Engineer: The target is a DUF3019 domain-containing protein from Alteromonadaceae.
Target sequence: MFKINLASALFVVCLASTPSSIAQPLEHTMQATPARCVALHQGQTCYQLVDISWQLNSIGSYCLFISSSTEALTCWQQNSQQQGVYKYDVQSAEDVVFSIKDMKSLQTVMQLRFEIAWVYNQSQQRRSTWRLF
Starting binder sequence: SRQAEIERLARVLQQNQDALRAVEERMQELREEGGEEHEEELRALERFRQFLLGNIKELNETIAALRQ

Backbone model:
Amino acid sequence: MFKINLASALFVVCLASTPSSIAQPLEHTMQATPARCVALHQGQTCYQLVDISWQLNSIGSYCLFISSSTEALTCWQQNSQQQGVYKYDVQSAEDVVFSIKDMKSLQTVMQLRFEIAWVYNQSQQRRSTWRLF
Amino acid sequence: SRQAEIERLARVLQQNQDALRAVEERMQELREEGGEEHEEELRALERFRQFLLGNIKELNETIAALRQ
Repeated sequence: MFKINLASALFVVCLASTPSSIAQPLEHTMQATPARCVALHQGQTCYQLVDISWQLNSIGSYCLFISSSTEALTCWQQNSQQQGVYKYDVQSAEDVVFSIKDMKSLQTVMQLRFEIAWVYNQSQQRRSTWRLF
Repeated sequence: SRQAEIERLARVLQQNQDALRAVEERMQELREEGGEEHEEELRALERFRQFLLGNIKELNETIAALRQ
């Protein structure tokens, strides 16, 4: 028995009216993938190939920096809202900060801290020593 | 506790093994694409791969020692 009656036909596609949605807020974003490097021992150089990605919502001239160097990693000019990615081979025993600077104003517009974490940390050792006290 | 530490290290070990697999897959993709433009990425991936292998070896040894 078919009930393809009118009720079925009135289904809507008005759903297609979802346009878009949502506009995204026009805030700047920046992230590292992965977000940290994990070494076993404190002080060990940690190696991690990281994608630093961003979305900037303004026109201008920008450069990406890492805290371990005074030279920019890369620079670009953008004419509208734009995304980018930069692969960086992290080799570090200490946290590093990636930052994007507006080269006209010289202000940092975004930054993120890339953490070097270690598995055998001081709190584990401190816990053992604490229990002996 | 000792068992809790074994479980924590096993999770770290799994993370390193998963990363190693992803690195090796990416390296294979780049080699199959060919071309000189991938050489720097391949070198970076090899450094990362060696780091992961060293971690995995030490984690296995440490976990084995804790289980004794």
Everything said here about structure or effect is computed, not measured: the effects are read from predicted structures, judged where binder and target meet. Round one puts methionine in place of Phe51. That phenylalanine sits in the binder's second helix, against the target's Val38, Ala39, Cys46 and Tyr47. Does the substitution favour or disfavour binding?

Analyst: It disfavours binding, and by a large margin in the prediction. The model settles on no trustworthy placement for the variant, so there are no new contacts to read. Methionine is greasy but has no aromatic ring, and the ring is probably what this patch misses. The baseline stays as it is.

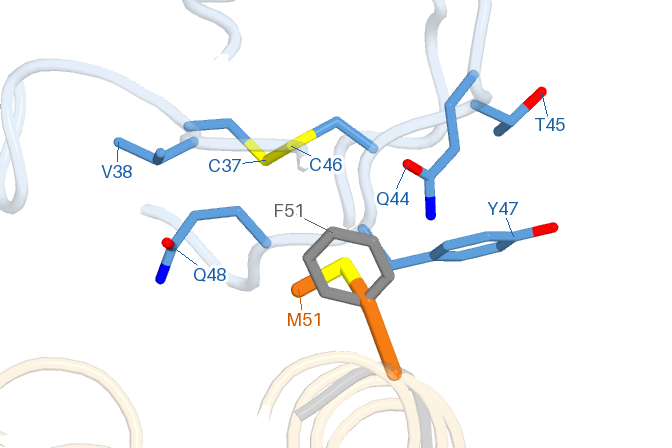
Methionine (orange) in place of Phe51 (gray), laid onto the earlier design's pose, with target residues including Val38, Cys46 and Tyr47 in blue. Each close-up shows one of several predicted models, with close polar atoms joined by dashes; only those that persist from model to model count as bonds in the text.

Engineer: Round two has two substitutions: glutamine in place of Glu5, and glycine in place of Ala44. Glu5, in the first helix, only grazes the target's Gln124. Ala44, in the second, rests on the target's Leu49 and Asp89. How does the double variant fare against the baseline?

Analyst: It is predicted to fare worse. Neither new residue has a reliable position. Glycine removes a small contact and tends to loosen a helix, which may contribute, but the two changes come together and the loss can't be assigned to either. The baseline is unchanged.

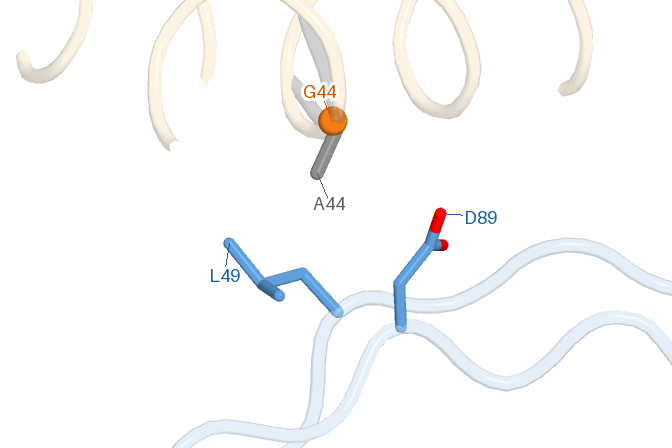
Glycine in place of Ala44, laid onto the earlier design's pose, with the target's Leu49 and Asp89.

Engineer: Round three puts histidine in place of Arg47, a second-helix residue that forms a salt bridge with the target's Asp89. Is binding tightened or loosened?

Analyst: Loosened, and heavily, by the model's reckoning. The predicted pose is too uncertain to show what the histidine does. Histidine is mostly uncharged at neutral pH, so the likely cost is the full positive charge facing Asp89. Arg47 stays in the baseline.

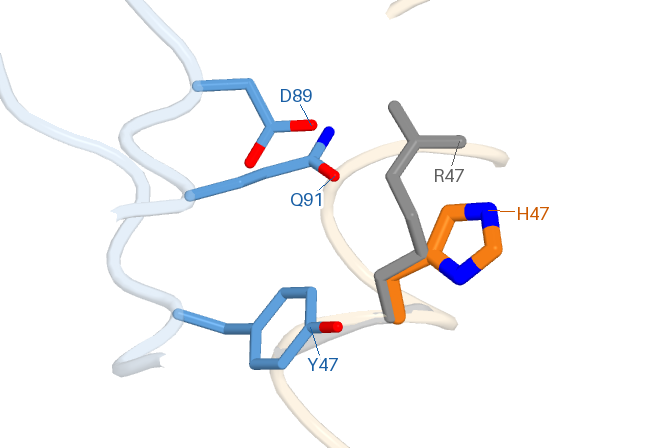
Histidine in place of Arg47, laid onto the earlier design's pose, with the target's Tyr47, Asp89 and Gln91.

Engineer: Round four is valine in place of Leu9. The leucine is in the first helix, lying against the target's Tyr120. Does the change favour binding?

Analyst: It disfavours binding, according to the prediction. The variant has no dependable pose. Valine is also hydrophobic but smaller, so it plausibly covers less of the tyrosine. The baseline keeps Leu9.

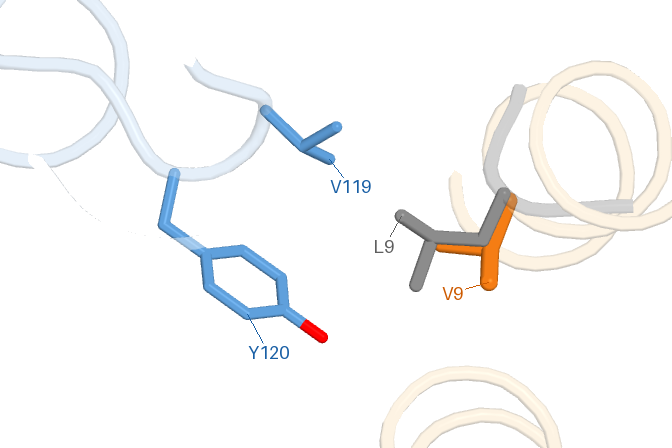
Valine in place of Leu9, laid onto the earlier design's pose, with the target's Val119 and Tyr120.

Engineer: Round five returns to Ala44, which touches the target's Leu49 and Asp89, and puts lysine there. A positive charge near Asp89 sounds reasonable. How does it fare?

Analyst: Worse than the baseline, the prediction says. No salt bridge can be claimed, because the lysine's position isn't resolved with any confidence. The simplest inference is size: a long side chain replaces a very small one at a close contact. The baseline doesn't change.

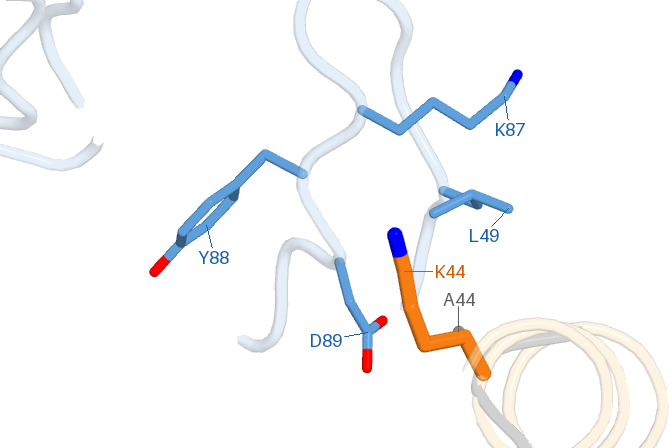
Lysine in place of Ala44, laid onto the earlier design's pose, with the target's Leu49, Lys87, Tyr88 and Asp89.

Engineer: Round six pairs methionine in place of Arg8 with glutamic acid in place of Lys57. Arg8, in the first helix, hydrogen-bonds to the backbone of the target's Val119. Lys57, in the second, has no steady contact with the target. Is binding tightened or loosened?

Analyst: Tightened, in the model's view, so the pair is carried forward as the new baseline. Met8 now lies against Val119, exchanging a polar contact for a hydrophobic one that suits valine. Glu57 still has no steady contact, and Thr62 loses its hydrogen bond to the target's Tyr120. Met8 offers the more visible explanation, but the pair isn't separated, so neither change can be credited alone.

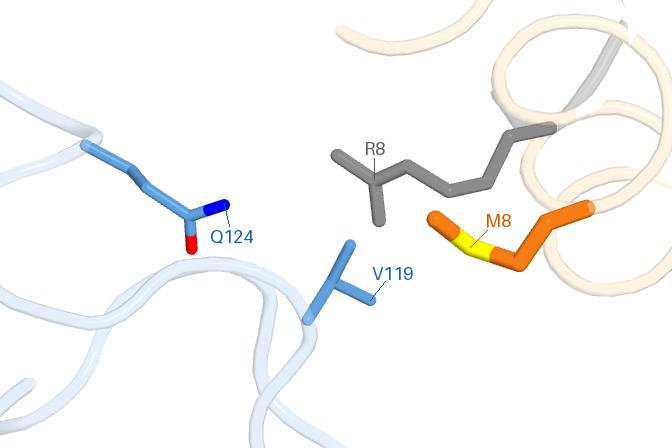
Methionine in place of Arg8, with the target's Val119 and Gln124.

Engineer: On that baseline, round seven puts lysine in place of Thr62, near the end of the second helix. The threonine now only brushes the target's Tyr120. Does lysine favour or disfavour binding?

Analyst: It disfavours binding strongly, as predicted. The variant's placement is unreliable, and the threonine's contact is too slight to explain so large a drop. The cause stays open. Thr62 remains in the baseline.

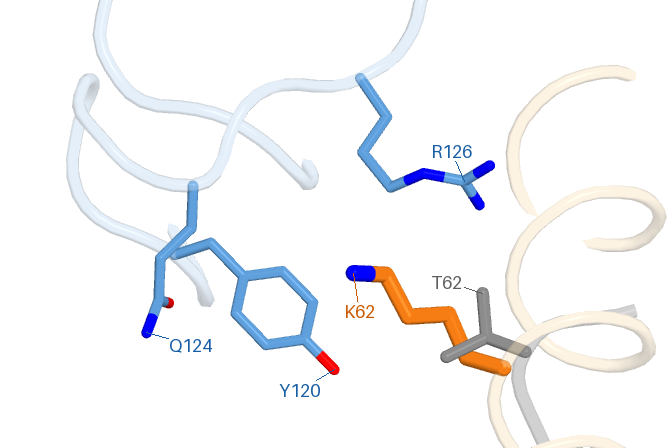
Lysine in place of Thr62, with the target's Tyr120, Gln124 and Arg126.

Engineer: Round eight is leucine in place of Ala44, which in this baseline touches the target's Asp89. How does the variant compare?

Analyst: It is expected to fare far worse. Again the model commits to no clear pose. Leucine, like lysine, is much larger than alanine, so limited room is a consistent inference, and leucine also brings a greasy side chain to a charged neighbour. The baseline holds.

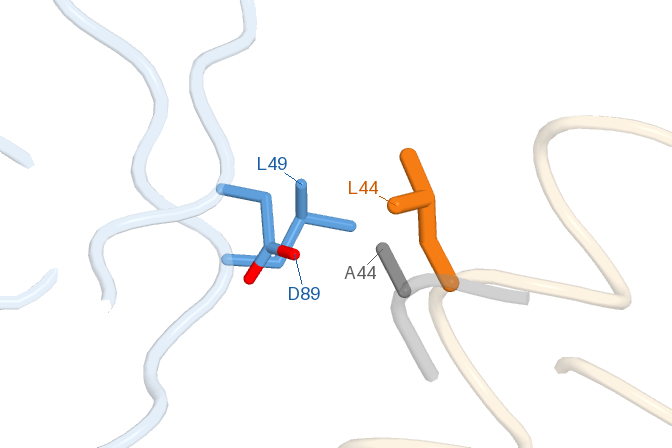
Leucine in place of Ala44, with the target's Leu49 and Asp89.

Engineer: Round nine combines alanine in place of Val12 with lysine in place of Leu59. Val12, in the first helix, lies against the target's Val119. Leu59, in the second, covers the target's Leu40. Tightened or loosened?

Analyst: Loosened, by the prediction. The binder adopts a different pose, in which Ala12 just grazes the target's Tyr47 and Gln48 and Lys59 hydrogen-bonds to Gln48. Two hydrophobic contacts are given up, which may be the cost, though the shifted pose and the pairing prevent a finer reading. The baseline stays put.

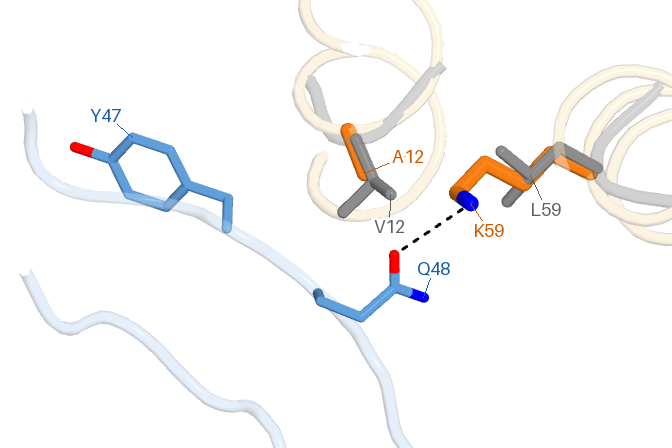
Alanine in place of Val12 and lysine in place of Leu59, with the old binder laid onto the new pose and the target's Tyr47 and Gln48.

Engineer: Round ten also has two substitutions, both in the second helix: glutamine in place of Glu41, which lies along the target's Lys87, and phenylalanine in place of Leu45, which sits on the target's Leu49. Do they favour binding?

Analyst: They disfavour it, with a large predicted loss. Gln41 now hardly meets Lys87, while Phe45 still sits on Leu49. Losing a negative charge beside a lysine is a plausible cause, but this round can't separate it from the bulkier ring at position 45. Neither change is kept.

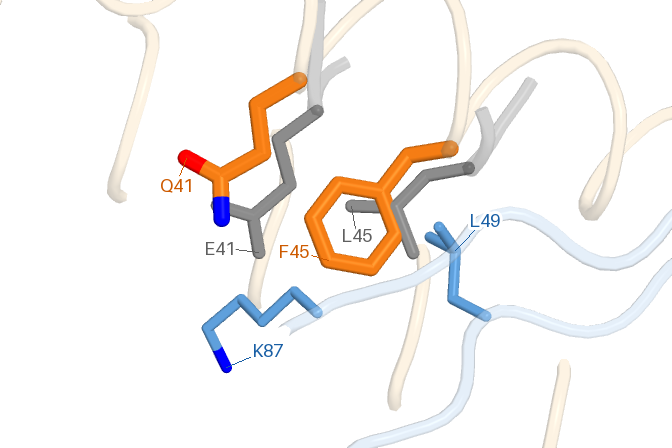
Glutamine in place of Glu41 and phenylalanine in place of Leu45, with the target's Leu49 and Lys87.

Engineer: Round eleven puts alanine in place of Asn16, a first-helix residue with no steady contact to the target. How does it fare against the baseline?

Analyst: Far better, in the prediction, and it becomes the new baseline. Ala16 doesn't reach the target either, so the contacts don't account for the gain. Alanine suits a helix better than asparagine does, and a steadier binder is one possible reason.

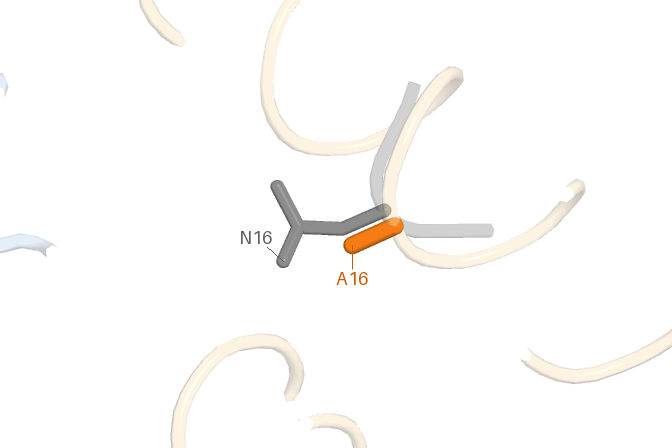
Alanine in place of Asn16, with no target residue close enough to be drawn.

Engineer: Round twelve goes back to Phe51, still set against the target's Val38, Ala39, Cys46 and Tyr47, and puts leucine there. Is binding tightened or loosened?

Analyst: Loosened, and by a lot, in the computed result. Leucine's position can't be trusted. It is hydrophobic, as methionine is, yet it too lacks the ring, which fits the earlier inference. Phe51 stays.

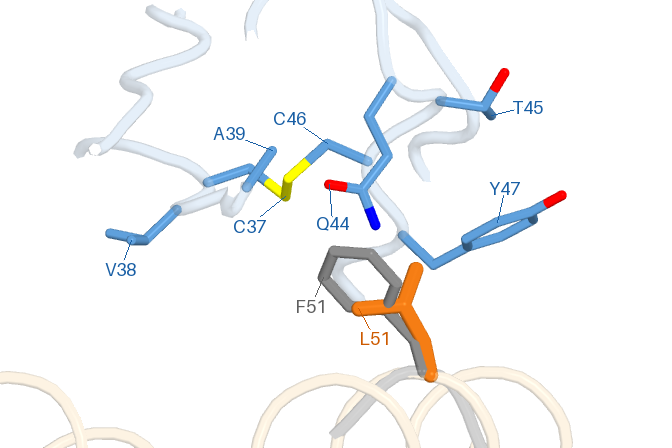
Leucine in place of Phe51, laid onto the earlier design's pose, with target residues including Val38, Ala39, Cys46 and Tyr47.

Engineer: Round thirteen puts aspartic acid at the same position, in place of Phe51 and its contacts with those four target residues. Does it favour binding?

Analyst: It disfavours binding, with another large predicted drop and no firm pose. Aspartic acid lacks the ring and also brings a negative charge to a mostly hydrophobic patch. The baseline is the same as before.

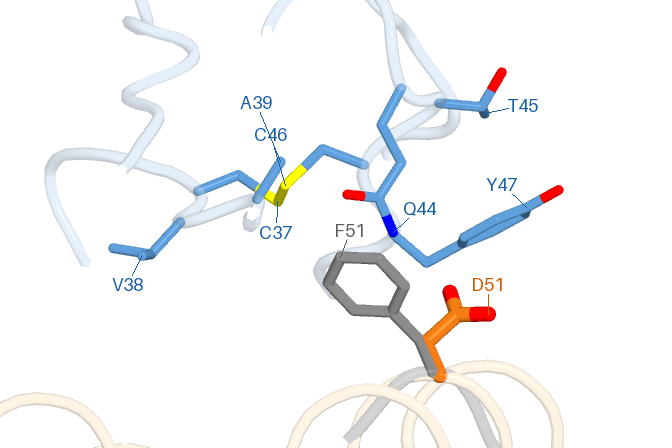
Aspartic acid in place of Phe51, laid onto the earlier design's pose, with target residues including Val38, Ala39, Cys46 and Tyr47.

Engineer: Round fourteen tests glutamine in place of Glu41 by itself. In the current baseline, Glu41 both touches the target's Lys87 and forms a salt bridge with it. How does the variant fare?

Analyst: Far worse, as modelled. Gln41 still touches Lys87, but the salt bridge is gone. The two side chains are nearly the same size, so the missing charge is the likely reason. This shows that the glutamine is costly without any change at Leu45. Glu41 stays.

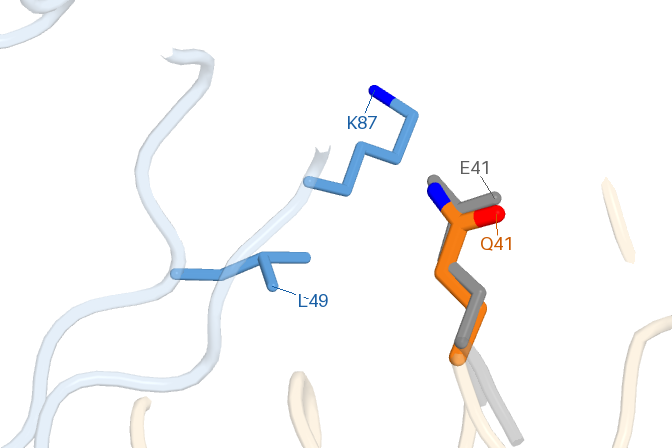
Glutamine in place of Glu41, with the target's Leu49 and Lys87.

Engineer: Round fifteen pairs leucine in place of Phe48 with aspartic acid in place of Glu58, both in the second helix. Phe48 covers the target's Tyr47 and Gln48. Glu58 touches the target's Leu40 and His41, and hydrogen-bonds to His41. Tightened or loosened?

Analyst: Loosened substantially, the model predicts, with neither new side chain placed reliably. Aspartic acid keeps the charge but is shorter, so it may not reach His41 as well. The leucine could matter too, and nothing here separates them. The baseline remains.

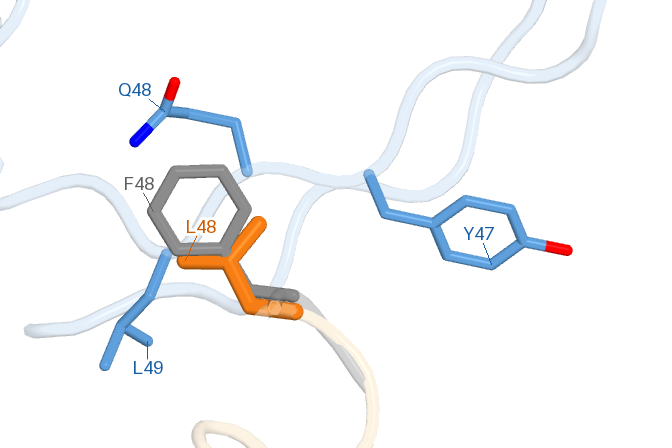
Leucine in place of Phe48, laid onto the earlier design's pose, with the target's Tyr47, Gln48 and Leu49.

Engineer: Round sixteen joins methionine in place of Ala44 with glutamine in place of Glu58. Ala44 touches the target's Leu49 and Asp89, and Glu58 has the same contacts with Leu40 and His41 as before. Does the pair favour or disfavour binding?

Analyst: It disfavours binding, by a wide predicted margin. The pose is too doubtful to give new contacts. Methionine's size fits the pattern at position 44, but the lost charge at 58 may also contribute. Neither is carried forward.

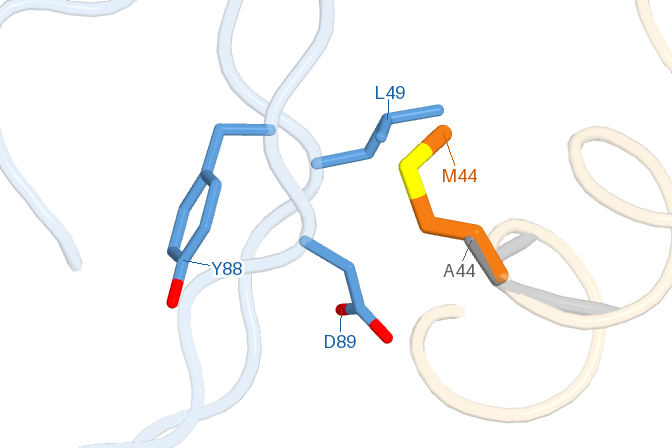
Methionine in place of Ala44, laid onto the earlier design's pose, with the target's Leu49, Tyr88 and Asp89.

Engineer: Round seventeen puts arginine in place of Phe48, which still lies over the target's Tyr47 and Gln48. How does a charged residue fare there?

Analyst: Better than the baseline, in the prediction, so it becomes the new one. Arg48 hydrogen-bonds to the backbone of Tyr47 and to Gln48, and still lies against Gln48. Polar partners probably suit it. Elsewhere, Glu5 loses a hydrogen bond to the target's Tyr120, and the binder's Arg26 no longer sits close to the like-charged Lys87.

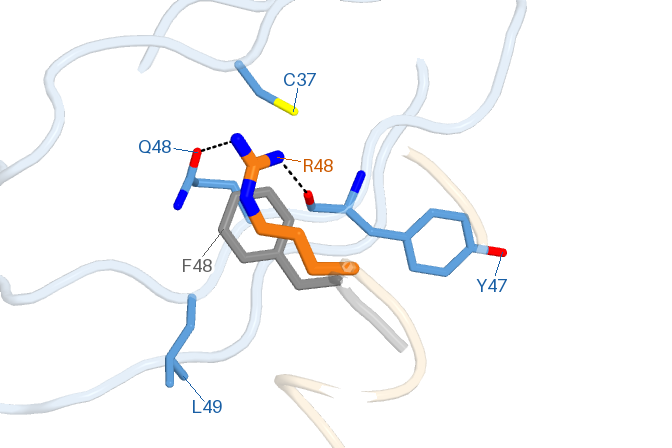
Arginine in place of Phe48, with the target's Cys37, Tyr47, Gln48 and Leu49.

Engineer: Round eighteen puts histidine in place of Thr62, which barely meets the target's Tyr120. Is binding tightened or loosened?

Analyst: Seemingly neither; the two are predicted to be about equal. His62 does gain a hydrogen bond to Tyr120 and lies against it, yet the added contact brings no clear benefit, and the contacts don't say why. The baseline keeps Thr62.

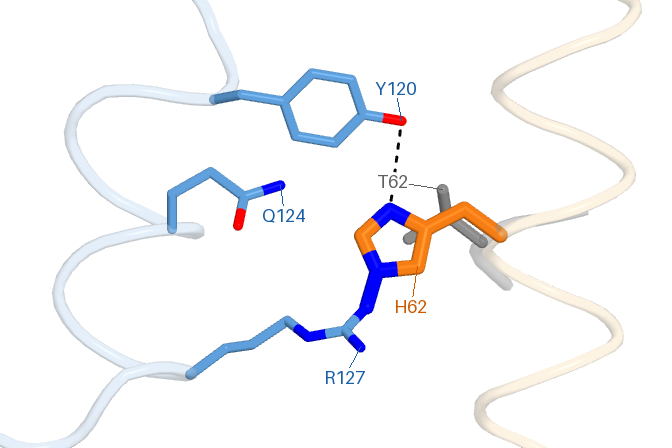
Histidine in place of Thr62, with the target's Tyr120, Gln124 and Arg127.

Engineer: Which design stands at the end?

Analyst: The baseline from round seventeen, carrying Met8, Ala16, Arg48 and Glu57. It is predicted to fare far better than the starting design, with a confidently modelled interface.
Final binder sequence: SRQAEIEMLARVLQQAQDALRAVEERMQELREEGGEEHEEELRALERRRQFLLGNIEELNETIAALRQ

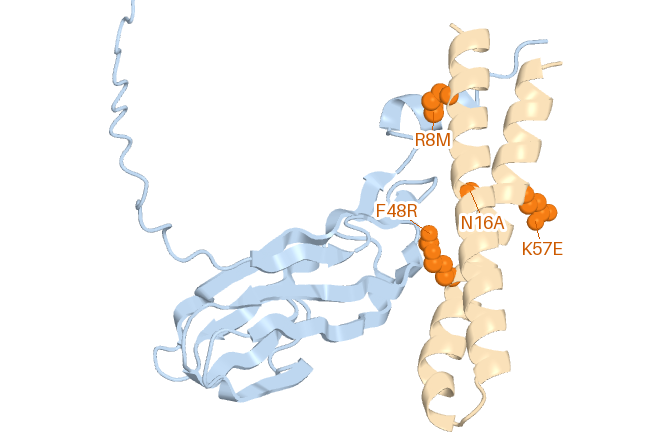
The whole final complex, target in pale blue and binder in pale orange, with the side chains that differ from the start as orange spheres.

Engineer: So what does this target want from a binder?

Analyst: The predictions favor a second helix that carries most of the interface. Position 51 wants an aromatic side chain against the target's Ala39, Cys46 and Tyr47; methionine, leucine and aspartic acid all lose heavily there. Position 41 wants a negative charge for Lys87, and position 47 the full positive charge of arginine for Asp89. Position 44 should stay small: lysine and leucine each lose alone, while the methionine and glycine results come from pairs and count for less.

Position 48 suits arginine, which can bond with the target's Tyr47 backbone and Gln48. On the first helix, leucine at position 9 is preferred to valine against Tyr120, and methionine at position 8 looks suitable beside Val119, though it is only tested together with Glu57.

Engineer: And what should be avoided or left open?

Analyst: Avoid trimming the ring at 51, neutralizing the charges at 41 and 47, or adding bulk at 44. Lysine at 62 is also predicted to be costly, while histidine there is neutral. Keeping Val12, Leu45, Glu58 and Leu59 is the cautious choice, since changes there are tested only in pairs that lose. Finally, alanine at 16 is a reminder that a position away from the target can matter in the predictions, even when no contact explains it.